Target, a gas vesicle synthesis protein from Paracoccaceae (possibly one domain of it): MEQPKPGSFSTEGGAAAMSMVEIIALARRALTAMNGSPIDAVAQCEGEDDGSWRVVIDVVESPARMGNNDLLCAYEIRVSPQGKVAGFQRLGRYHREDGSVG

Starting nanobody, numbered sequentially rather than by an antibody scheme: QVQLQESGGGLVQAGGSLRLSCAASGILSDALFVAWYRQTPGKQRERIAIILSESIIQYVDSVKGRFTISRDDAKNTMYLQMNSLIPEDTAVYYCNLRLAAGLEGTQFWGRGTQVTVSS

Folding the sequences together gives this model.
Amino acid sequence: MEQPKPGSFSTEGGAAAMSMVEIIALARRALTAMNGSPIDAVAQCEGEDDGSWRVVIDVVESPARMGNNDLLCAYEIRVSPQGKVAGFQRLGRYHREDGSVG
Amino acid sequence: QVQLQESGGGLVQAGGSLRLSCAASGILSDALFVAWYRQTPGKQRERIAIILSESIIQYVDSVKGRFTISRDDAKNTMYLQMNSLIPEDTAVYYCNLRLAAGLEGTQFWGRGTQVTVSS
């Protein structure tokens, strides 16, 4: 039977924590507001130790003229524990097939 | 429910300045972003400025350097400072708010305030 640790307290970190689904929805809305390109995929969504979130979303910056080798652009959206956008950063461009290694 | 009310519009000479205010009846700090739009007759409404936070702000090129969006969450009010106005800035200006909560985030719009820039 596992014992609770003496003197270990959670903060009353009482903001109703947003679920991953809600964080992704918020990040998609923020990105769409800042960039009109269509979203291709949510590449990452990771919670941080401080209760913040890092979301990486790819948009289609330029569709391929032929085939499926679109030019994508990745964006990082950081969301605070309070549900505010704390960071918004372009990570870079790449072609779809360049990102498919393996 | 959030109601938005714009004020501060009016007639101004070219080169002049106006400050628009948008009072929110709800809690502005619940907003993912606030934005200003404008519309001239016969054209679609255009977003001209958006603020997500004090460090995450965008403007369309036609107003960049002349207009400044801000928000004062303590007063539940957002602002648009408009400097170096030109006749092409004549439009109805609308404030817009989008909530952070929910899967889609509810949007709210003000009724608009007229800005007229005379040459």

The site combined a helical face of the target, from Val21 to Met34, with the loop and strand from Lys84 to Phe88. The binder's CDR2 covered the hydrophobic patch around target Met34 and Val85, CDR1 lay across the helix and reached Lys84, and CDR3, including Arg98, gathered around target Arg29. All structures and effects on binding here were computed, not measured.

In the first trial, L99D was predicted to impair engagement severely. Binder Leu99, in CDR3, had only grazed target Arg29, and the variant had no reliable pose. An acid near an arginine looks attractive, but the leucine may have been supporting the loop.

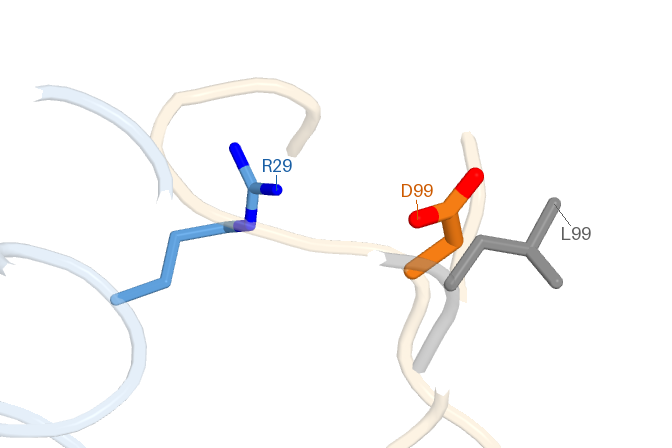
L99D near target Arg29, with the old side chain gray, the new one orange and target residues blue. In every panel, a dashed line is a polar contact in that particular model; the text goes by what most predictions agree on, which may be fewer bonds.

The CDR1 and CDR2 set D30Q, A31D and L52Y fell far below the running best in the prediction. Binder Asp30 and Ala31 had just brushed target Lys84, while Leu52 had packed against target Ala30, Met34 and Val85. No dependable complex emerged. Tyrosine may have crowded that patch, though its effect was not isolated.

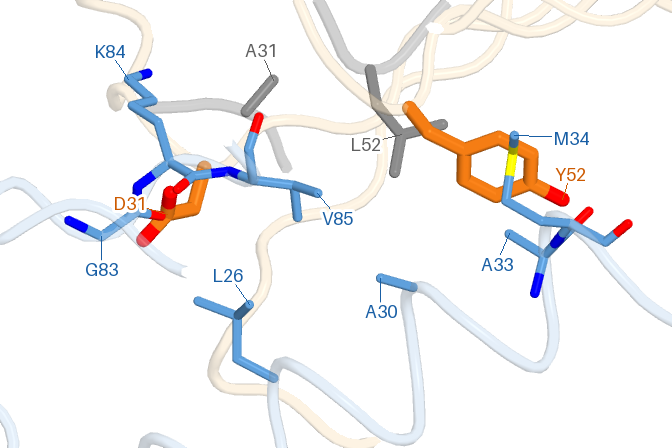
L52Y and A31D overlaid on the earlier pose, near target Ala30, Met34, Lys84 and Val85.

Together, A31N, L52P and G102L greatly weakened predicted binding, leaving the pose uncertain. Proline could have distorted CDR2, and leucine could have strained CDR3 where Gly102 had made a backbone hydrogen bond to target Arg29. The blame could not be divided among the mutations.

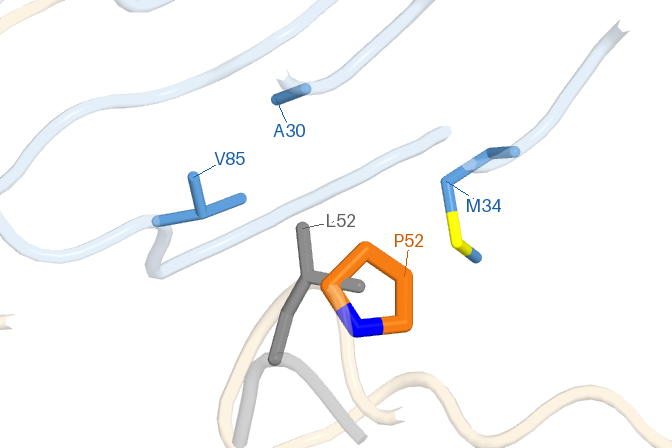
L52P overlaid on the earlier pose, beside target Ala30, Met34 and Val85.

With A101P, engagement was expected to suffer. Binder Ala101 had scarcely met target Arg29, but the backbones of both its neighbours hydrogen-bonded to it. The variant could not be placed confidently, perhaps because proline restricted that stretch.

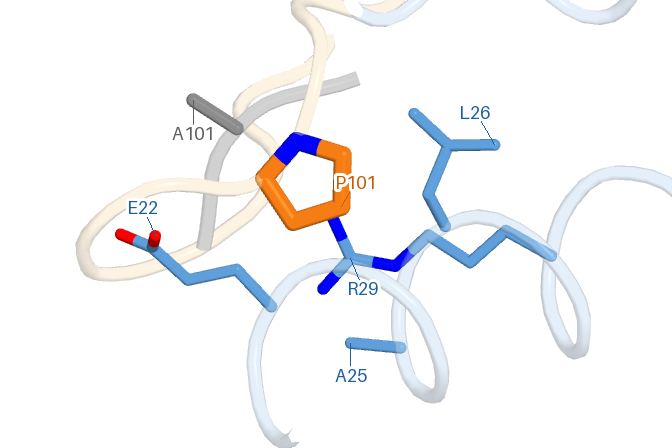
A101P with target Glu22, Ala25, Leu26 and Arg29.

I50Q badly underperformed the running best in the model, with no trustworthy pose. Ile50 of CDR2 had rested on target Ala33, whose methyl side chain offers a polar amide nothing to bond with.

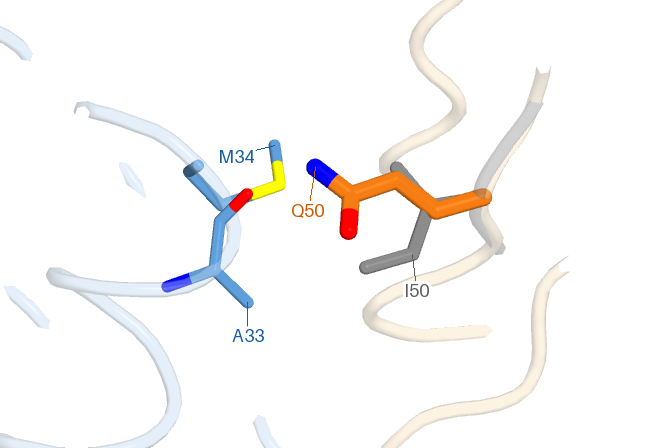
I50Q overlaid on the earlier pose, beside target Ala33 and Met34.

A100R sharply weakened computed binding and left the docking unresolved. Binder Ala100 had hydrogen-bonded to target Arg29 through its backbone, so a bulky positive side chain there probably brought crowding and repulsion.

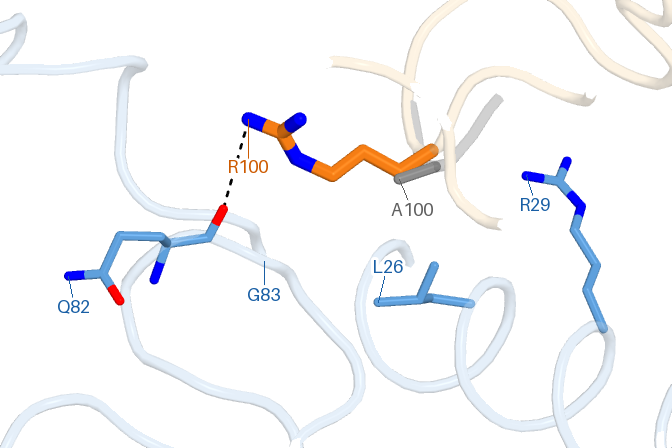
A100R with target Leu26, Arg29, Gln82 and Gly83.

L32F was predicted to impair engagement. Leu32 of CDR1 had sat against target Leu26, Arg29 and Ala30, whereas phenylalanine held no steady contact. The pose shifted, binder Phe33 left target Ala33 to take over that surface, and binder Ser29 lost its backbone hydrogen bond to target Lys84. The ring apparently did not fit where leucine had.

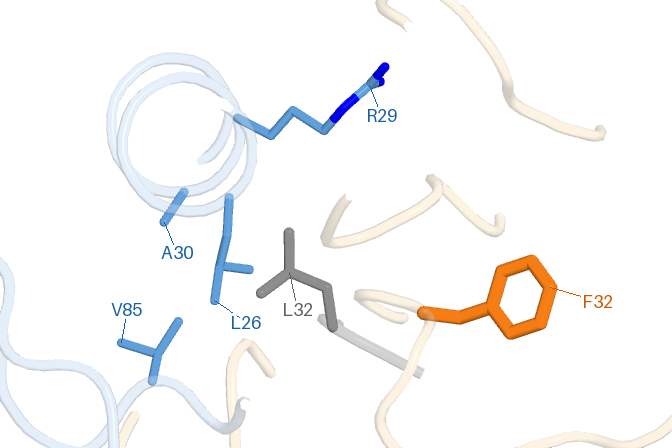
L32F with target Leu26, Arg29, Ala30 and Val85.

I56R came out far behind the running best computationally, without a credible pose. Ile56 of CDR2 had bridged target Met34, Val85, Gly87 and Phe88, a nonpolar surface that would poorly compensate a buried charge.

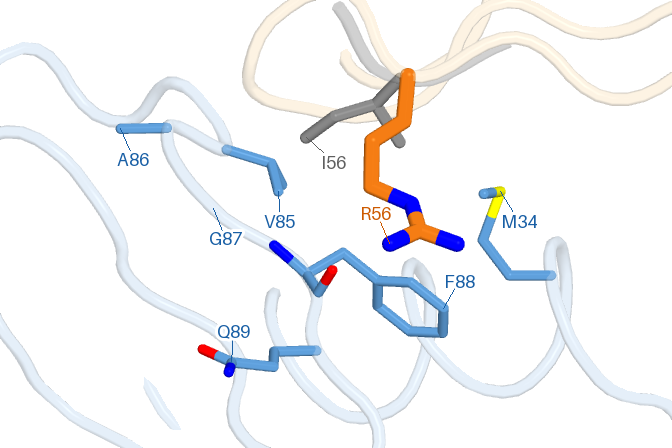
I56R overlaid on the earlier pose, near target Met34, Val85, Gly87 and Phe88.

G105R greatly weakened modelled binding, and again no pose was convincing. Gly105 of CDR3 had lain at the fringe of target Arg29. With binder Arg98 already nearby, further positive charge was plausibly repelled.

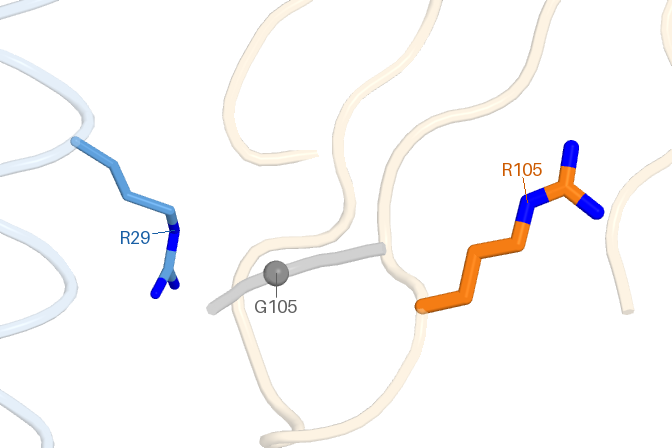
G105R overlaid on the earlier pose, near target Arg29.

With G102A, the binder was expected to engage less well. The backbone hydrogen bond to target Arg29 survived, so the contacts did not explain the decline. The loop may have needed glycine's conformational freedom.

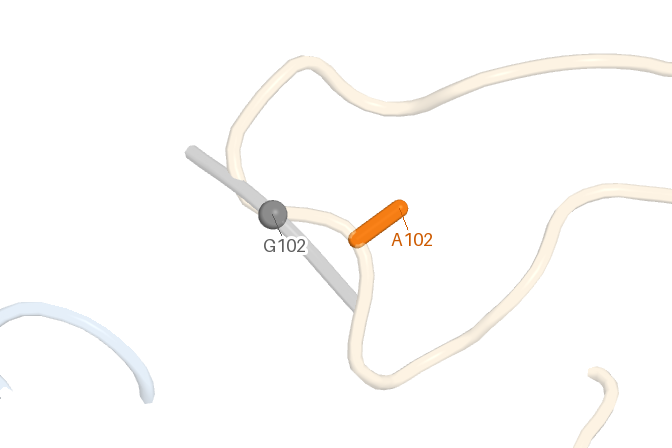
G102A, with no target residue close enough to be drawn.

A101I underperformed the running best in the prediction. Like alanine, isoleucine only skimmed target Arg29, so the added bulk bought no packing. As with proline, a less accommodating backbone was a possible cost.

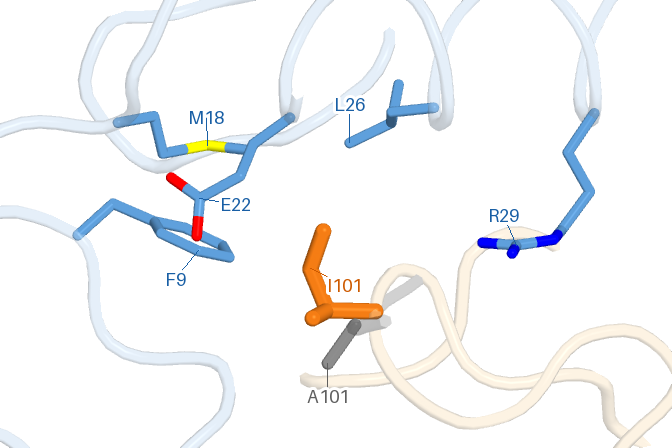
A101I with target Phe9, Met18, Glu22, Leu26 and Arg29.

A31W weakened predicted binding drastically, leaving no reliable pose. Binder Ala31 had made only glancing contact with target Lys84, which explained little, although tryptophan might have disturbed CDR1 itself.

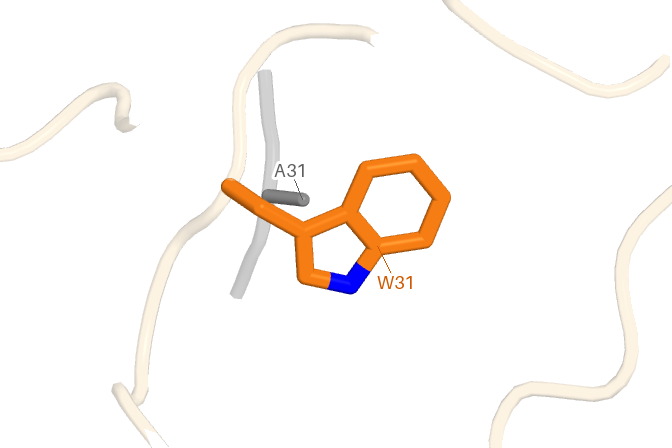
A31W, with no target residue near enough to be shown.

G105D was predicted to enhance engagement, and the variant became the running best. Binder Asp105 packed against target Arg29, though without a salt bridge. Binder Arg98 lost its like-charge contact with that arginine, and Leu103 gave up a backbone hydrogen bond to it. Since arginine at position 105 had done the opposite, a better charge balance seemed the likely reason.

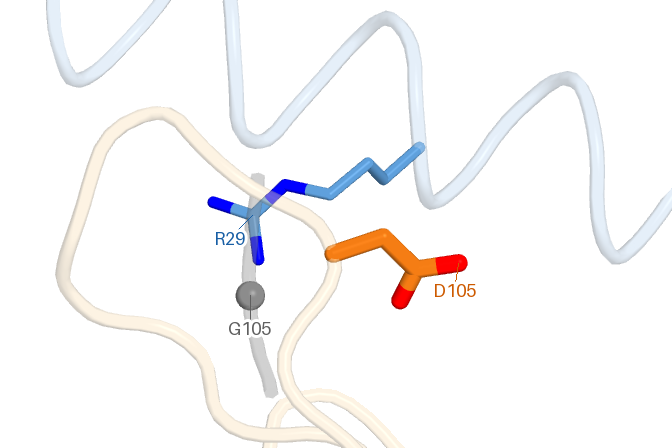
G105D beside target Arg29.

The set S55D, R98E and D105G far outperformed the running best in the model and replaced it, restoring Gly105. Binder Arg98 had by then had no steady target contact, but Glu98 formed a salt bridge with target Arg29, while position 105 returned to a marginal touch. Binder Leu103 gained packing on target Ala25, and framework Arg71 no longer lay close to target Lys84. Position 55, in CDR2, made no lasting contact before or after. The salt bridge was the most natural explanation, although R98E was never tested alone.

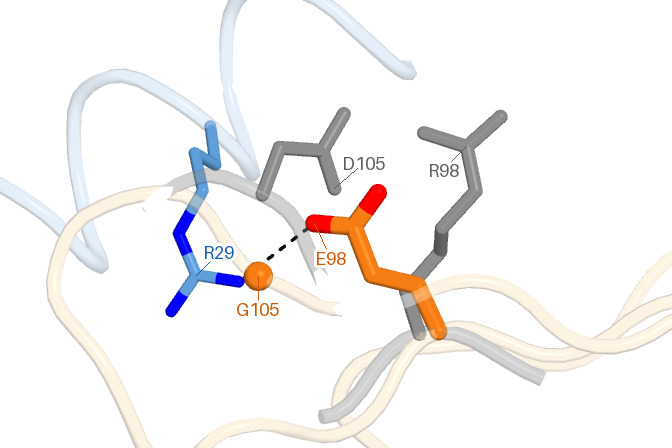
D105G and R98E beside target Arg29.

On that background, S29D, I50L and G105M weakened predicted binding. Binder Asp29 kept the backbone bond to target Lys84, Leu50 reached target Met34 as well as Ala33, and Met105 packed on target Ala25 and Arg29. However, binder Leu32 left target Ala30, and the backbone hydrogen bonds that Leu99 and Ala100 had made to target Arg29 disappeared. The extra packing apparently did not repay those losses.

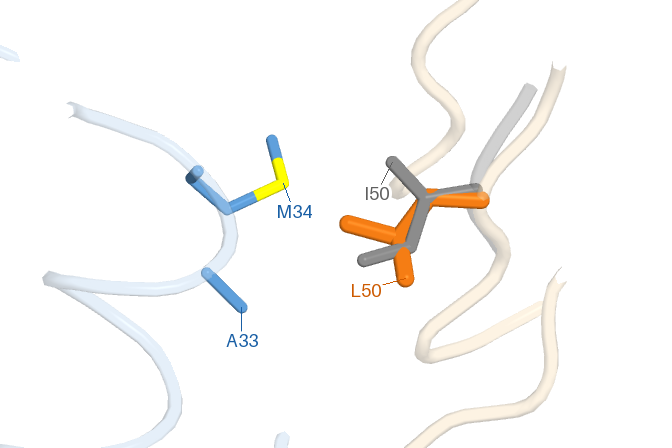
I50L beside target Ala33 and Met34.

With S29D, Q58I and G102Q, engagement was expected to be much poorer. Binder Asp29 added a salt bridge to target Lys84, and Gln102 kept the backbone bond to target Arg29. In CDR2, Ile58 still packed on target Met34 but could not reproduce glutamine's hydrogen bond to its backbone. Binder Ile56 also lost target Val85 and Phe88, and Leu103 lost target Ala25. A new salt bridge was evidently no guarantee of improvement.

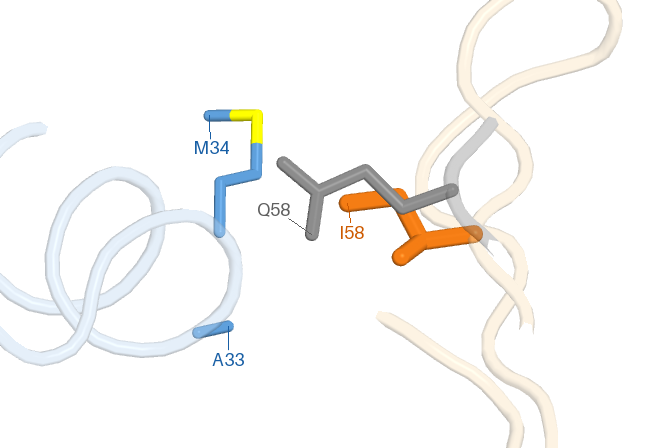
Q58I beside target Ala33 and Met34.

L52F, Q58L and G105I together trailed the running best by a wide computed margin. Binder Phe52 kept leucine's partners and Ile105 packed on target Arg29, but Leu58 forfeited the hydrogen bond to target Met34. As in the Met105 variant, binder Leu32 left target Ala30, and Leu99 and Ala100 lost their bonds to target Arg29, suggesting that hydrophobic bulk at 105 unsettled CDR3.

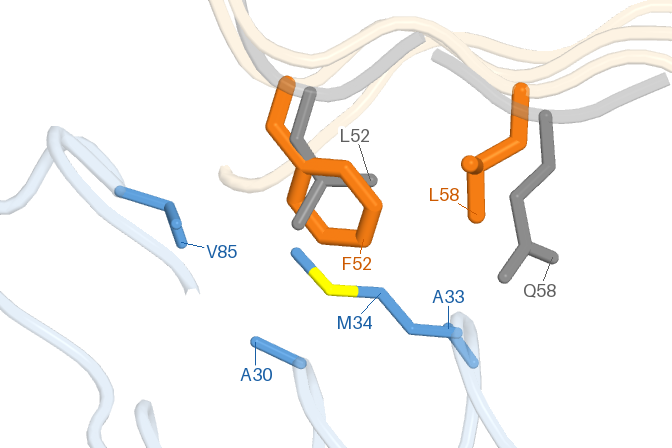
L52F and Q58L with target Ala30, Ala33, Met34 and Val85.

Q58V, E98W and E104Y greatly weakened predicted binding. Binder Val58 kept only its packing on target Met34, Trp98 traded the salt bridge for packing on target Arg29, Thr32 and Ala33, and Tyr104 stayed peripheral. The pose shifted, pulling binder Ser29 from target Lys84 and Leu32 from target Arg29 and Ala30. Nonpolar contact seemed a poor substitute for the polar anchors.

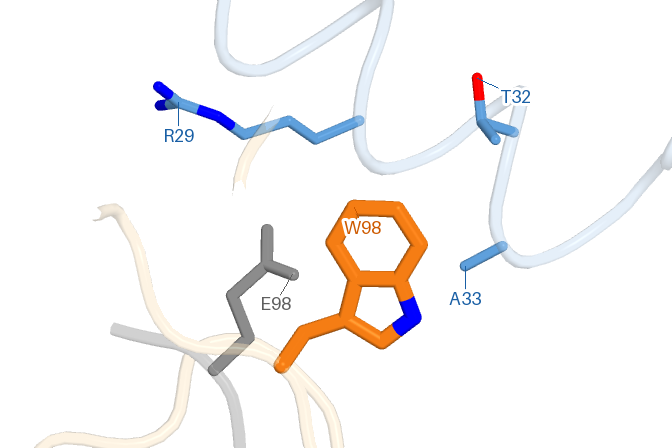
E98W with target Arg29, Thr32 and Ala33.

The best design overall carried S55D and R98E, and was predicted to bind far better than the start, with a confidently modelled interface: QVQLQESGGGLVQAGGSLRLSCAASGILSDALFVAWYRQTPGKQRERIAIILSEDIIQYVDSVKGRFTISRDDAKNTMYLQMNSLIPEDTAVYYCNLELAAGLEGTQFWGRGTQVTVSS

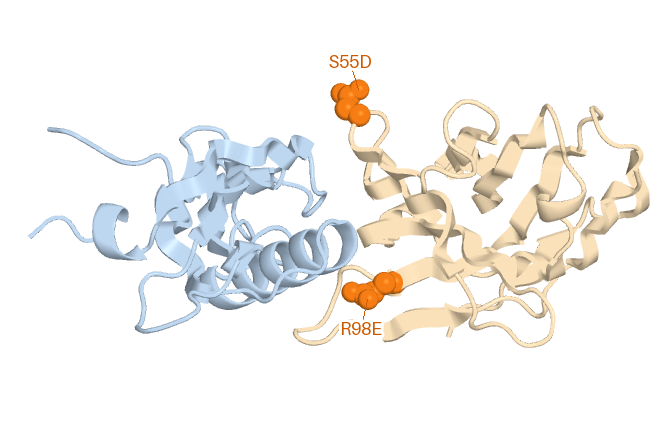
The final complex, with the target pale blue, the binder pale orange and the changed side chains as orange spheres.

For this target, the predictions favored surrounding Arg29 with an acidic partner and backbone hydrogen bonds. In the best design, binder Glu98 supplied the charge, Leu99, Ala100 and Gly102 supplied the backbone, and Leu103 covered target Val21, Glu22 and Ala25. That loop did best with alanine at 101 and glycine at 102, and without arginine at 100 or 105.

Elsewhere, the predictions favored aliphatic side chains at binder positions 32, 50, 52 and 56, along with Phe33, against the helix and the Met34 and Val85 patch. Hydrogen bonds to the target came from binder Ser29, Arg47 and Gln58, and every variant lacking Gln58 fared much worse, though always with other mutations present. The changes to avoid were polar or charged side chains on the hydrophobic patch, bulky rings at binder positions 31 and 32, and extra packing gained at the expense of polar contacts.